# Editing an antibody Fv against ExbD/TolR

Our target is the biopolymer transport protein ExbD/TolR from Pleionea mediterranea, possibly just one domain of it. The site combines a stretch near the N terminus with several strands, including one near the C terminus. Every structure and binding outcome here is a computed prediction, with nothing measured.

The target: MSPLTKSSKPSGESKSLVIRISTGDLVSLDGRDVAISAIAANVQTWRVKNPESSVVLLTDPGASTSSLVKVADGVRQAGVFDIKISPMQ

The starting Fv: VH: QVQLQESGPGLVKPSQTLSLTCTVSGYSITSGGDWNWIRQHPGKGLEWIGYILDRGVPIYNPSLKSRVTISRDTSKNQFSLKLSSVTAADTAVYYCARRGKRDSYWGQGTLVTVSS VL: DVVMTQSPLSLPVTLGQPASISCRSSQSFDGGIGLQNLEWFQQRPGQSPRLLIYGVSNRASGVPDRFSGSGSGTDFTLKISRVEAEDVGVYYCYQSLITPDTFGQGTKLEIK

The predicted pose of the binder on its target:
Amino acid sequence: MSPLTKSSKPSGESKSLVIRISTGDLVSLDGRDVAISAIAANVQTWRVKNPESSVVLLTDPGASTSSLVKVADGVRQAGVFDIKISPMQ
Amino acid sequence: QVQLQESGPGLVKPSQTLSLTCTVSGYSITSGGDWNWIRQHPGKGLEWIGYILDRGVPIYNPSLKSRVTISRDTSKNQFSLKLSSVTAADTAVYYCARRGKRDSYWGQGTLVTVSS
Amino acid sequence: DVVMTQSPLSLPVTLGQPASISCRSSQSFDGGIGLQNLEWFQQRPGQSPRLLIYGVSNRASGVPDRFSGSGSGTDFTLKISRVEAEDVGVYYCYQSLITPDTFGQGTKLEIK
């Protein structure tokens, strides 16, 4: 006889996730460099504790539109559609 | 249950710094949502000033960025607005507000008049 | 800046009749990214703004079902199926997809 699996912790509060896209199309999450191809996985990990998180994309002046689109796509692939785009000037 | 309350001087002289504080009760400012300052000029609509995220990152309206600072004091559960070098054009009702995914909580607003 | 243009700016309505407010954005919210960033607020006389609609069409808690939102792309609409006296006030559309967040100019709804 196996005990019942405990429920996940109650959700009620989700913290926003900040992703920065820098000159040279470097991408960081919480100050840690992340490959663009790994954005979806990192956002999925964030959502474990923050299931209703919004994402803020901070773009430096030298960030390319191509990198912005790729990062936004990765965020959407992880199931987050509440995205804010904010140029850092 | 969640309540926001603006506080600060109602009269500021030109060239001085406008300083307001929003005190939040019933919810932690580190727990999610955007913590906004928004103003409403007499006879005009609403203008977004900026916000500070639950993670402490401020984001400002570019039209005000050179004059605005939004900060927080998590130990007092407060966030604050400073707007430097004010003119009569900065006279407005100032609101603090929390924007969540499905909800929004606003303070009652405080009139700040810039006059000599 | 994303410009939010409301029409009409003044809306006199007879009690019990429908009302409709249009909001047009200078940039499209197509592709799903921005749909959760389009909201409608109500500001009754002497009060702070109150969230009515989030994500284009979802009523906030406590908002009567006579309020509905719709739209896509650049064109969005707030409808009140039967205007009541308590609906007097100014209505704003609002976007938060691209900094700066911007409001429409407001639509003042009045009875008569």

H: marks the binder's heavy chain and L: its light chain, and unprefixed residues belong to the target. Numbering is sequential along each chain, with no antibody scheme. The starting design is our first lead.

## L:leucine 35 to aspartate, L:asparagine 37 to histidine

With these CDR-L1 edits, predicted binding goes up. L:Leu35 has no stable contact, whereas L:Asp35 lies against Phe81 and forms a backbone hydrogen bond with it. L:His37 keeps the asparagine's bond to Asp82, adds one to the Ile83 backbone, and packs against Asp82 and Lys84, plausibly because its ring offers both polar atoms and a broad face. Both edits carry forward.

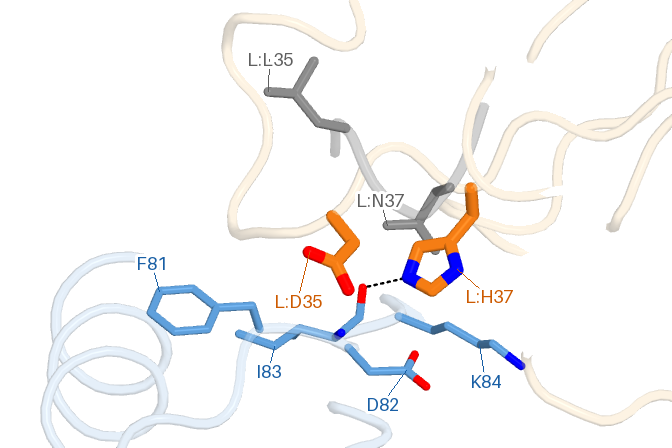
L:Asp35 and L:His37 near Phe81 through Lys84, with old side chains gray, new ones orange and target residues blue. Here and below, any dashes link polar atoms that lie close in one sampled model; some don't hold up in repeat predictions, and the text doesn't count them.

## H:arginine 98 to lysine, L:threonine 99 to leucine

This variant is classed as strongly affinity-reducing in prediction, and yields no reliable pose. In the current lead, H:Arg98 rests on Pro10, while L:Thr99 hydrogen-bonds to the Ile85 backbone and Ser86. Leucine lacks threonine's hydroxyl, a possible cause, though the edits cannot be separated.

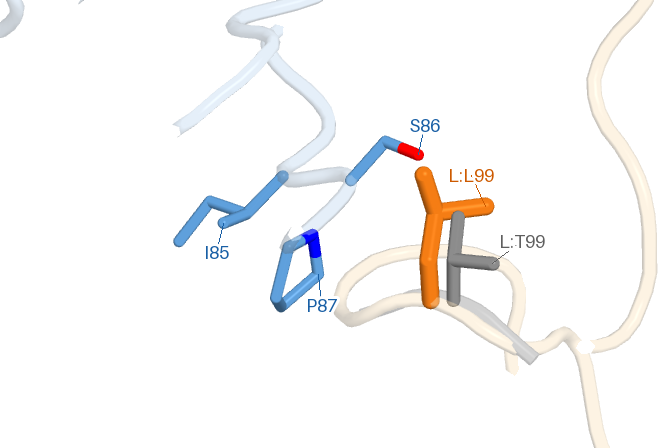
L:Leu99 near Ile85, Ser86 and Pro87, laid onto the earlier pose.

## H:aspartate 103 to glycine, L:glycine 34 to alanine

The variant's predicted affinity decreases. Glycine gives up H:Asp103's hydrogen bond to the Ser11 backbone, and L:Ala34 loses the glycine's faint contact with Arg76 and Phe81. Both edits also alter backbone flexibility, which may unsettle their loops.

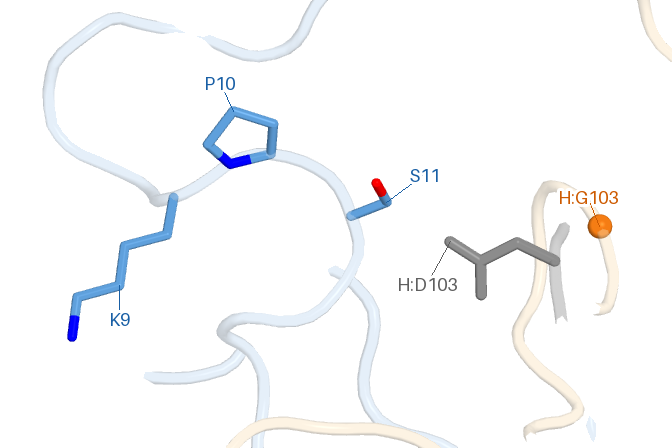
The H:Gly103 edit near Lys9, Pro10 and Ser11.

## H:serine 31 to glutamine, H:arginine 102 to glutamine

The computed verdict is strongly detrimental. H:Gln31 gains a backbone bond with Ser14, where serine only brushes Glu13 and Lys15. But neutral H:Gln102 cannot keep the arginine's salt bridge with Glu52, and H:Lys101 loses its bridge to Asp82. The lost charge pairs may outweigh the new bond.

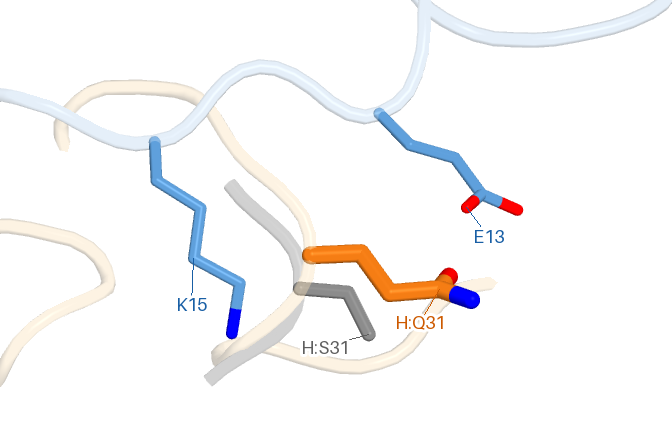
H:Gln31 near Glu13 and Lys15.

## H:arginine 55 to valine, L:glycine 32 to arginine

With these in place, the binder is predicted to outbind the current lead. In CDR-H2, H:Val55 surrenders a salt bridge with Asp30 and packing against Trp46, and only grazes Lys15, Ser16 and Val18. L:Arg32 reaches Phe81, where glycine has no stable contact. Arginine suits aromatic surfaces, which may compensate. Both edits carry forward.

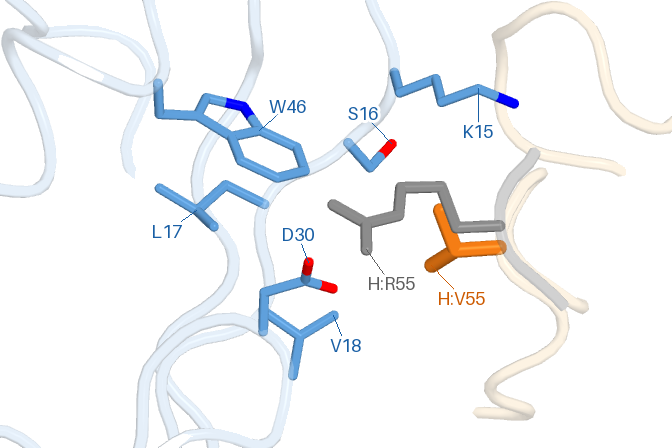
H:Val55 with Lys15 through Val18, Asp30 and Trp46.

## L:serine 96 to threonine, L:isoleucine 98 to aspartate

Modeling suggests that the binder loses much of its affinity, and no trustworthy pose emerges. In the current lead, L:Ser96 bonds to Lys84 through its backbone, and L:Ile98 skims Lys84 and Ile85. Added branching or charge might disrupt CDR-L3's fit against this strand.

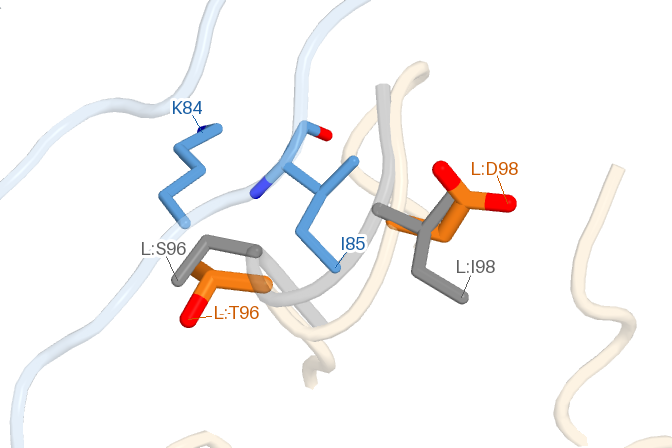
L:Thr96 and L:Asp98 near Lys84 and Ile85.

## H:aspartate 54 to serine, L:aspartate 35 to threonine

Here predicted binding goes sharply down. H:Asp54 hydrogen-bonds to Ser16 and its backbone, while the shorter serine merely brushes Lys15. Neither residue at L:35 holds a stable contact here, so the lost Ser16 bonds are the more visible explanation.

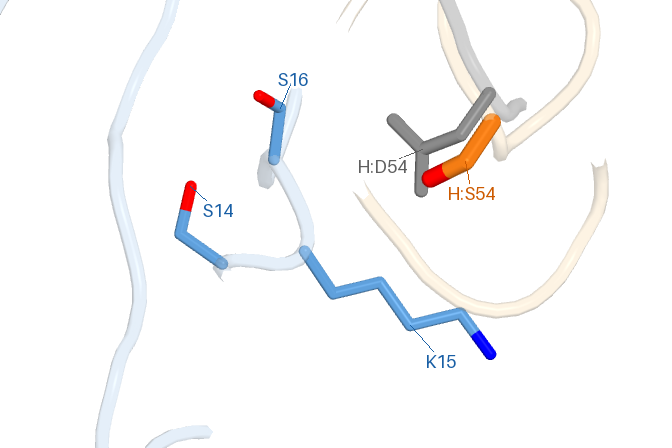
H:Ser54 near Ser14, Lys15 and Ser16.

## H:valine 57 to tyrosine, L:aspartate 35 to histidine

The model classes this variant as strongly affinity-reducing. H:Tyr57 packs against Leu58, which valine hardly reaches, and L:35 remains without stable contact. Elsewhere, H:Lys101 loses its bonds to Glu52 and Asp82, so the added packing may come at a cost to CDR-H3.

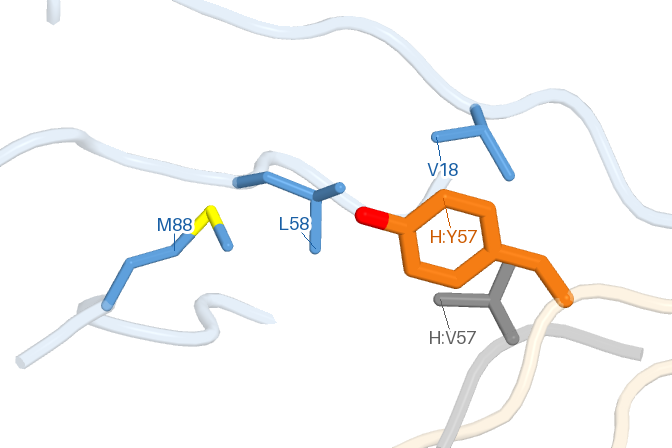
H:Tyr57 near Val18, Leu58 and Met88.

## H:isoleucine 59 to valine, L:aspartate 35 to methionine

Predicted affinity decreases steeply. Valine, one carbon smaller, loosens H:Ile59's packing against Ser86. L:Met35, like the aspartate here, has no stable contact. So small a contact change hardly explains the drop, and L:Asp35 may matter indirectly.

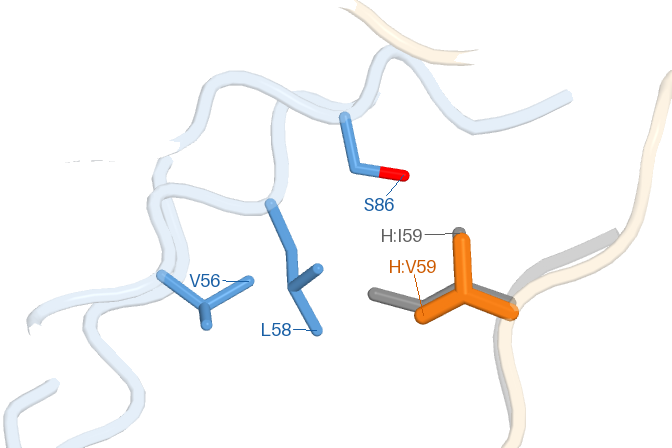
H:Val59 near Val56, Leu58 and Ser86.

## H:arginine 98 to serine, L:arginine 32 to lysine

The predicted verdict is detrimental. H:Ser98 gains a hydrogen bond to Glu13, where the arginine has no stable contact, and L:Lys32 preserves the packing against Phe81. However, H:Lys101 again loses its bonds to Glu52 and Asp82, perhaps because H:Arg98 helps shape their shared loop.

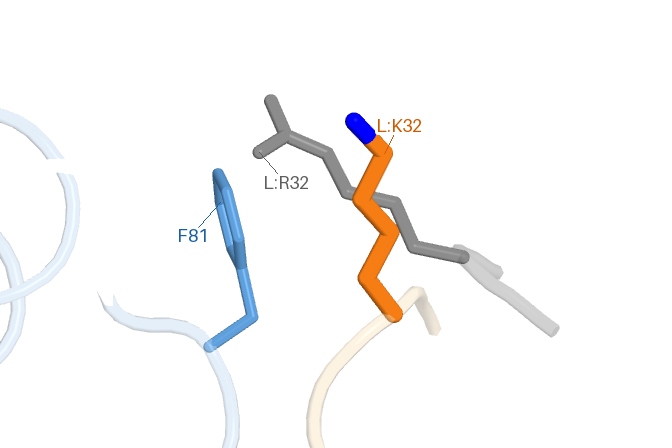
L:Lys32 near Phe81.

## L:glutamine 36 to aspartate, L:aspartate 101 to serine

With this pair, the binder is expected to outbind the current lead. Neither new residue holds a stable target contact, nor does the old glutamine, and the L:Asp101 salt bridge with Lys84 disappears, as does H:Lys101's with Asp82. The gains lie nearby: L:Arg32 and L:Ile33 form backbone hydrogen bonds to Arg76, and L:Ile33 packs against Ala72. CDR-L1 seems to settle better against the target's helix. Both edits carry forward.

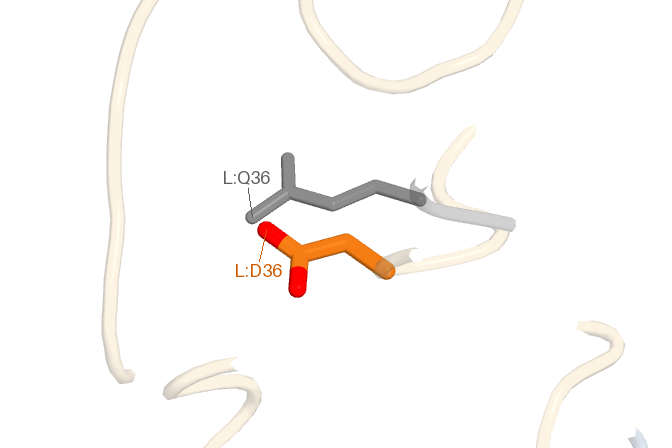
L:Asp36, with no target residue close enough to draw.

## H:tyrosine 27 to threonine, H:aspartate 54 to glutamate

Modeling suggests a large loss of affinity. H:Thr27 loses the tyrosine's hydrogen bond to the Gly12 backbone, probably for lack of reach. H:Glu54 keeps both Ser16 bonds and adds packing against Lys15. That points toward the tyrosine, although the longer acid could also introduce strain.

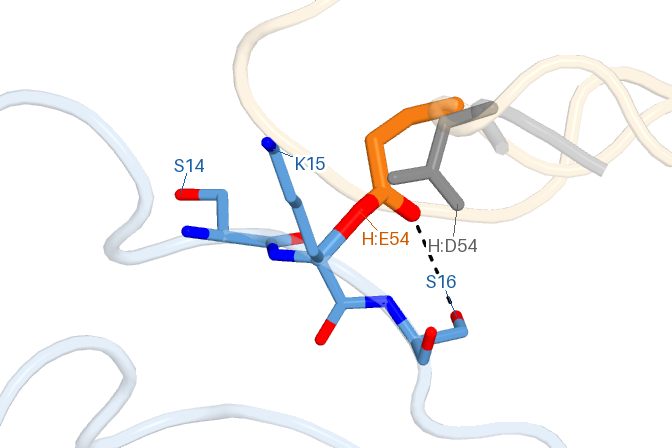
H:Glu54 near Ser14, Lys15 and Ser16.

## H:aspartate 54 to leucine, H:glycine 100 to tyrosine

Predicted binding falls a long way, and the pose shifts. H:Leu54 trades the Ser16 bonds for packing against Asn50. H:Tyr100, unlike the glycine, engages Pro51, Glu52, Ser53 and Asp82. Meanwhile H:Ile59's packing and L:Thr99's hydrogen bond at Ser86 vanish, as does L:Ile33's packing against Ile83. The new contacts apparently cannot replace the old ones.

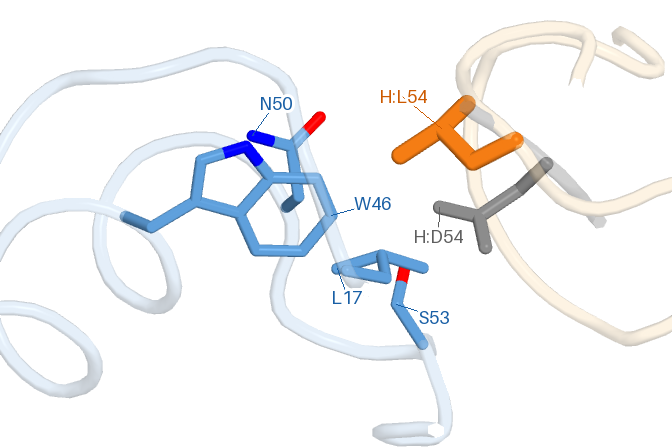
H:Leu54 near Leu17, Trp46, Asn50 and Ser53, with the old binder laid onto the new pose.

## H:tyrosine 51 to glutamine, L:aspartate 35 to histidine

The computed classification is strongly affinity-reducing. H:Gln51 hydrogen-bonds to Lys84, where tyrosine only grazes Val56, but H:Asp34 loses its salt bridge to that lysine. L:His35 drops the aspartate's backbone bond and packing with Phe81, and L:Arg32 lets go of Arg76, suggesting a disturbed CDR-L1.

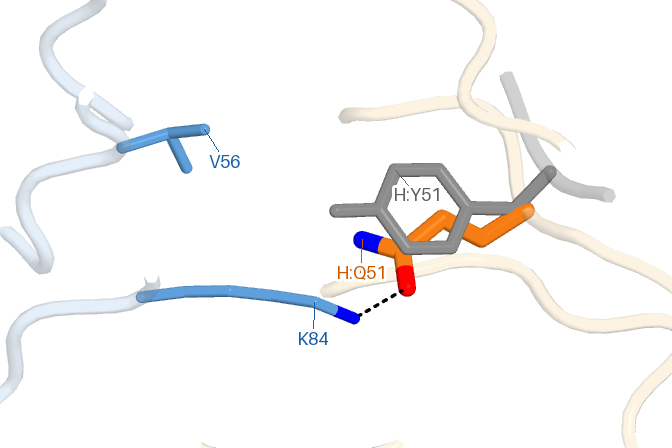
H:Gln51 near Val56 and Lys84.

## H:serine 31 to threonine, H:lysine 101 to leucine

The variant's expected affinity decreases. H:Thr31 packs against Glu13, which serine only brushes, and H:Leu101 rests on Asp82 as the lysine does. The contacts do not explain the loss, though a positive charge may simply suit that acidic neighbor better.

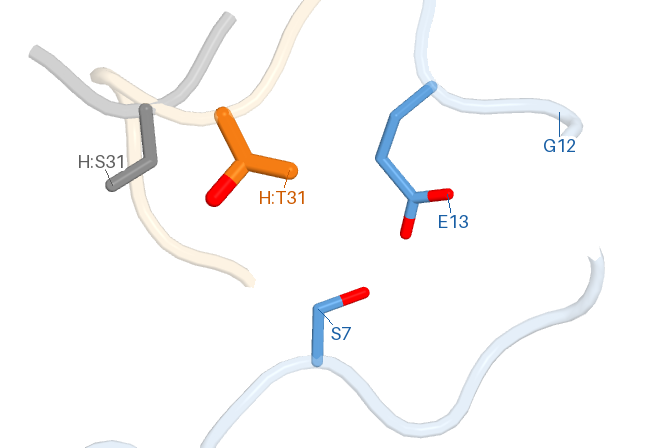
H:Thr31 near Ser7, Gly12 and Glu13.

## H:aspartate 54 to glycine, L:glycine 34 to asparagine

The modeled verdict is strongly detrimental. H:Gly54 has no side chain to hold Ser16, and L:Asn34 loses the glycine's light contact with Arg76 and Phe81. L:Ile33 and L:His37 also lose packing against Ile83 and Asp82, respectively, so both sides of the interface seem to suffer.

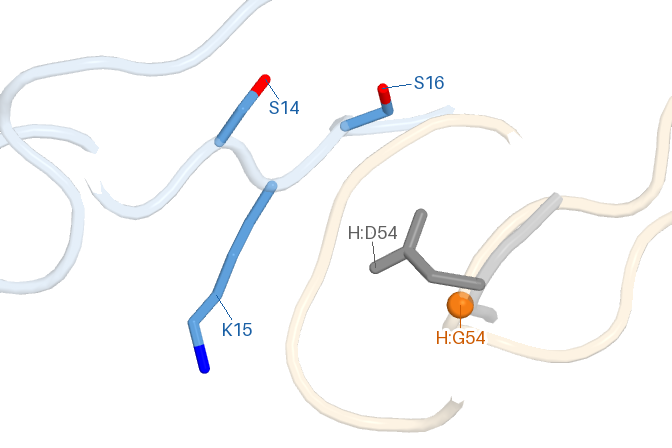
The H:Gly54 edit near Ser14, Lys15 and Ser16.

## L:arginine 32 to proline, L:isoleucine 98 to valine

With these edits, the binder is predicted to fall far short of the current lead. L:Pro32 keeps the backbone bond to Arg76, but L:Asp35 loses its hold on Phe81, perhaps because proline constrains the loop. L:Val98 packs against Ile85 instead of the isoleucine's partner, Pro87.

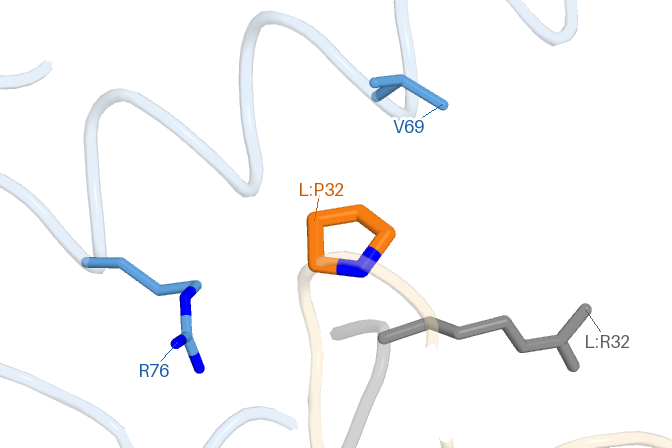
L:Pro32 near Val69 and Arg76.

## What this target wants

The best design carries H:Val55, L:Arg32, L:Asp35, L:Asp36, L:His37 and L:Ser101. It is predicted to bind far better than the start, with a confidently modeled interface.

Its sequence: VH: QVQLQESGPGLVKPSQTLSLTCTVSGYSITSGGDWNWIRQHPGKGLEWIGYILDVGVPIYNPSLKSRVTISRDTSKNQFSLKLSSVTAADTAVYYCARRGKRDSYWGQGTLVTVSS VL: DVVMTQSPLSLPVTLGQPASISCRSSQSFDGRIGDDHLEWFQQRPGQSPRLLIYGVSNRASGVPDRFSGSGSGTDFTLKISRVEAEDVGVYYCYQSLITPSTFGQGTKLEIK

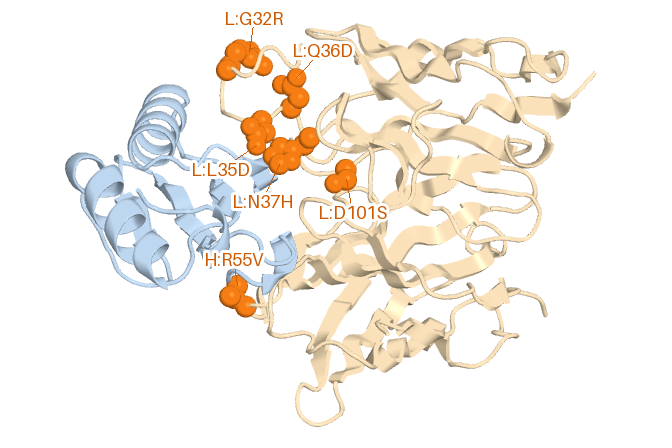
The final complex, with target pale blue, binder pale orange and changed side chains as orange spheres.

Because edits come in pairs, individual preferences remain inferences. The predictions favor a light chain that grips the target largely through backbone bonds: L:Arg32 and L:Ile33 at Arg76, L:Asp35 at Phe81, and L:Leu97 and L:Thr99 at Ile85. Around these, they favor hydrophobic L:Ile33 against Ala72, Ile83 and Ile85, L:Ile98 against Pro87, a polar ring at L:37 beside Asp82, and a hydroxyl at L:99 for Ser86.

On the heavy chain, they favor the short acid H:Asp54 at Ser16, H:Asp34 opposite Lys84, positive H:Lys101 beside Asp82, and H:Tyr27 reaching Gly12. H:Leu53 and H:Ile59 supply hydrophobic packing against Val56 and Leu58.

They argue against replacing H:Asp54, L:Asp35 or L:Gly34, and against accepting new contacts that displace established ones. Some salt bridges appear expendable when CDR-L1 gains a better fit.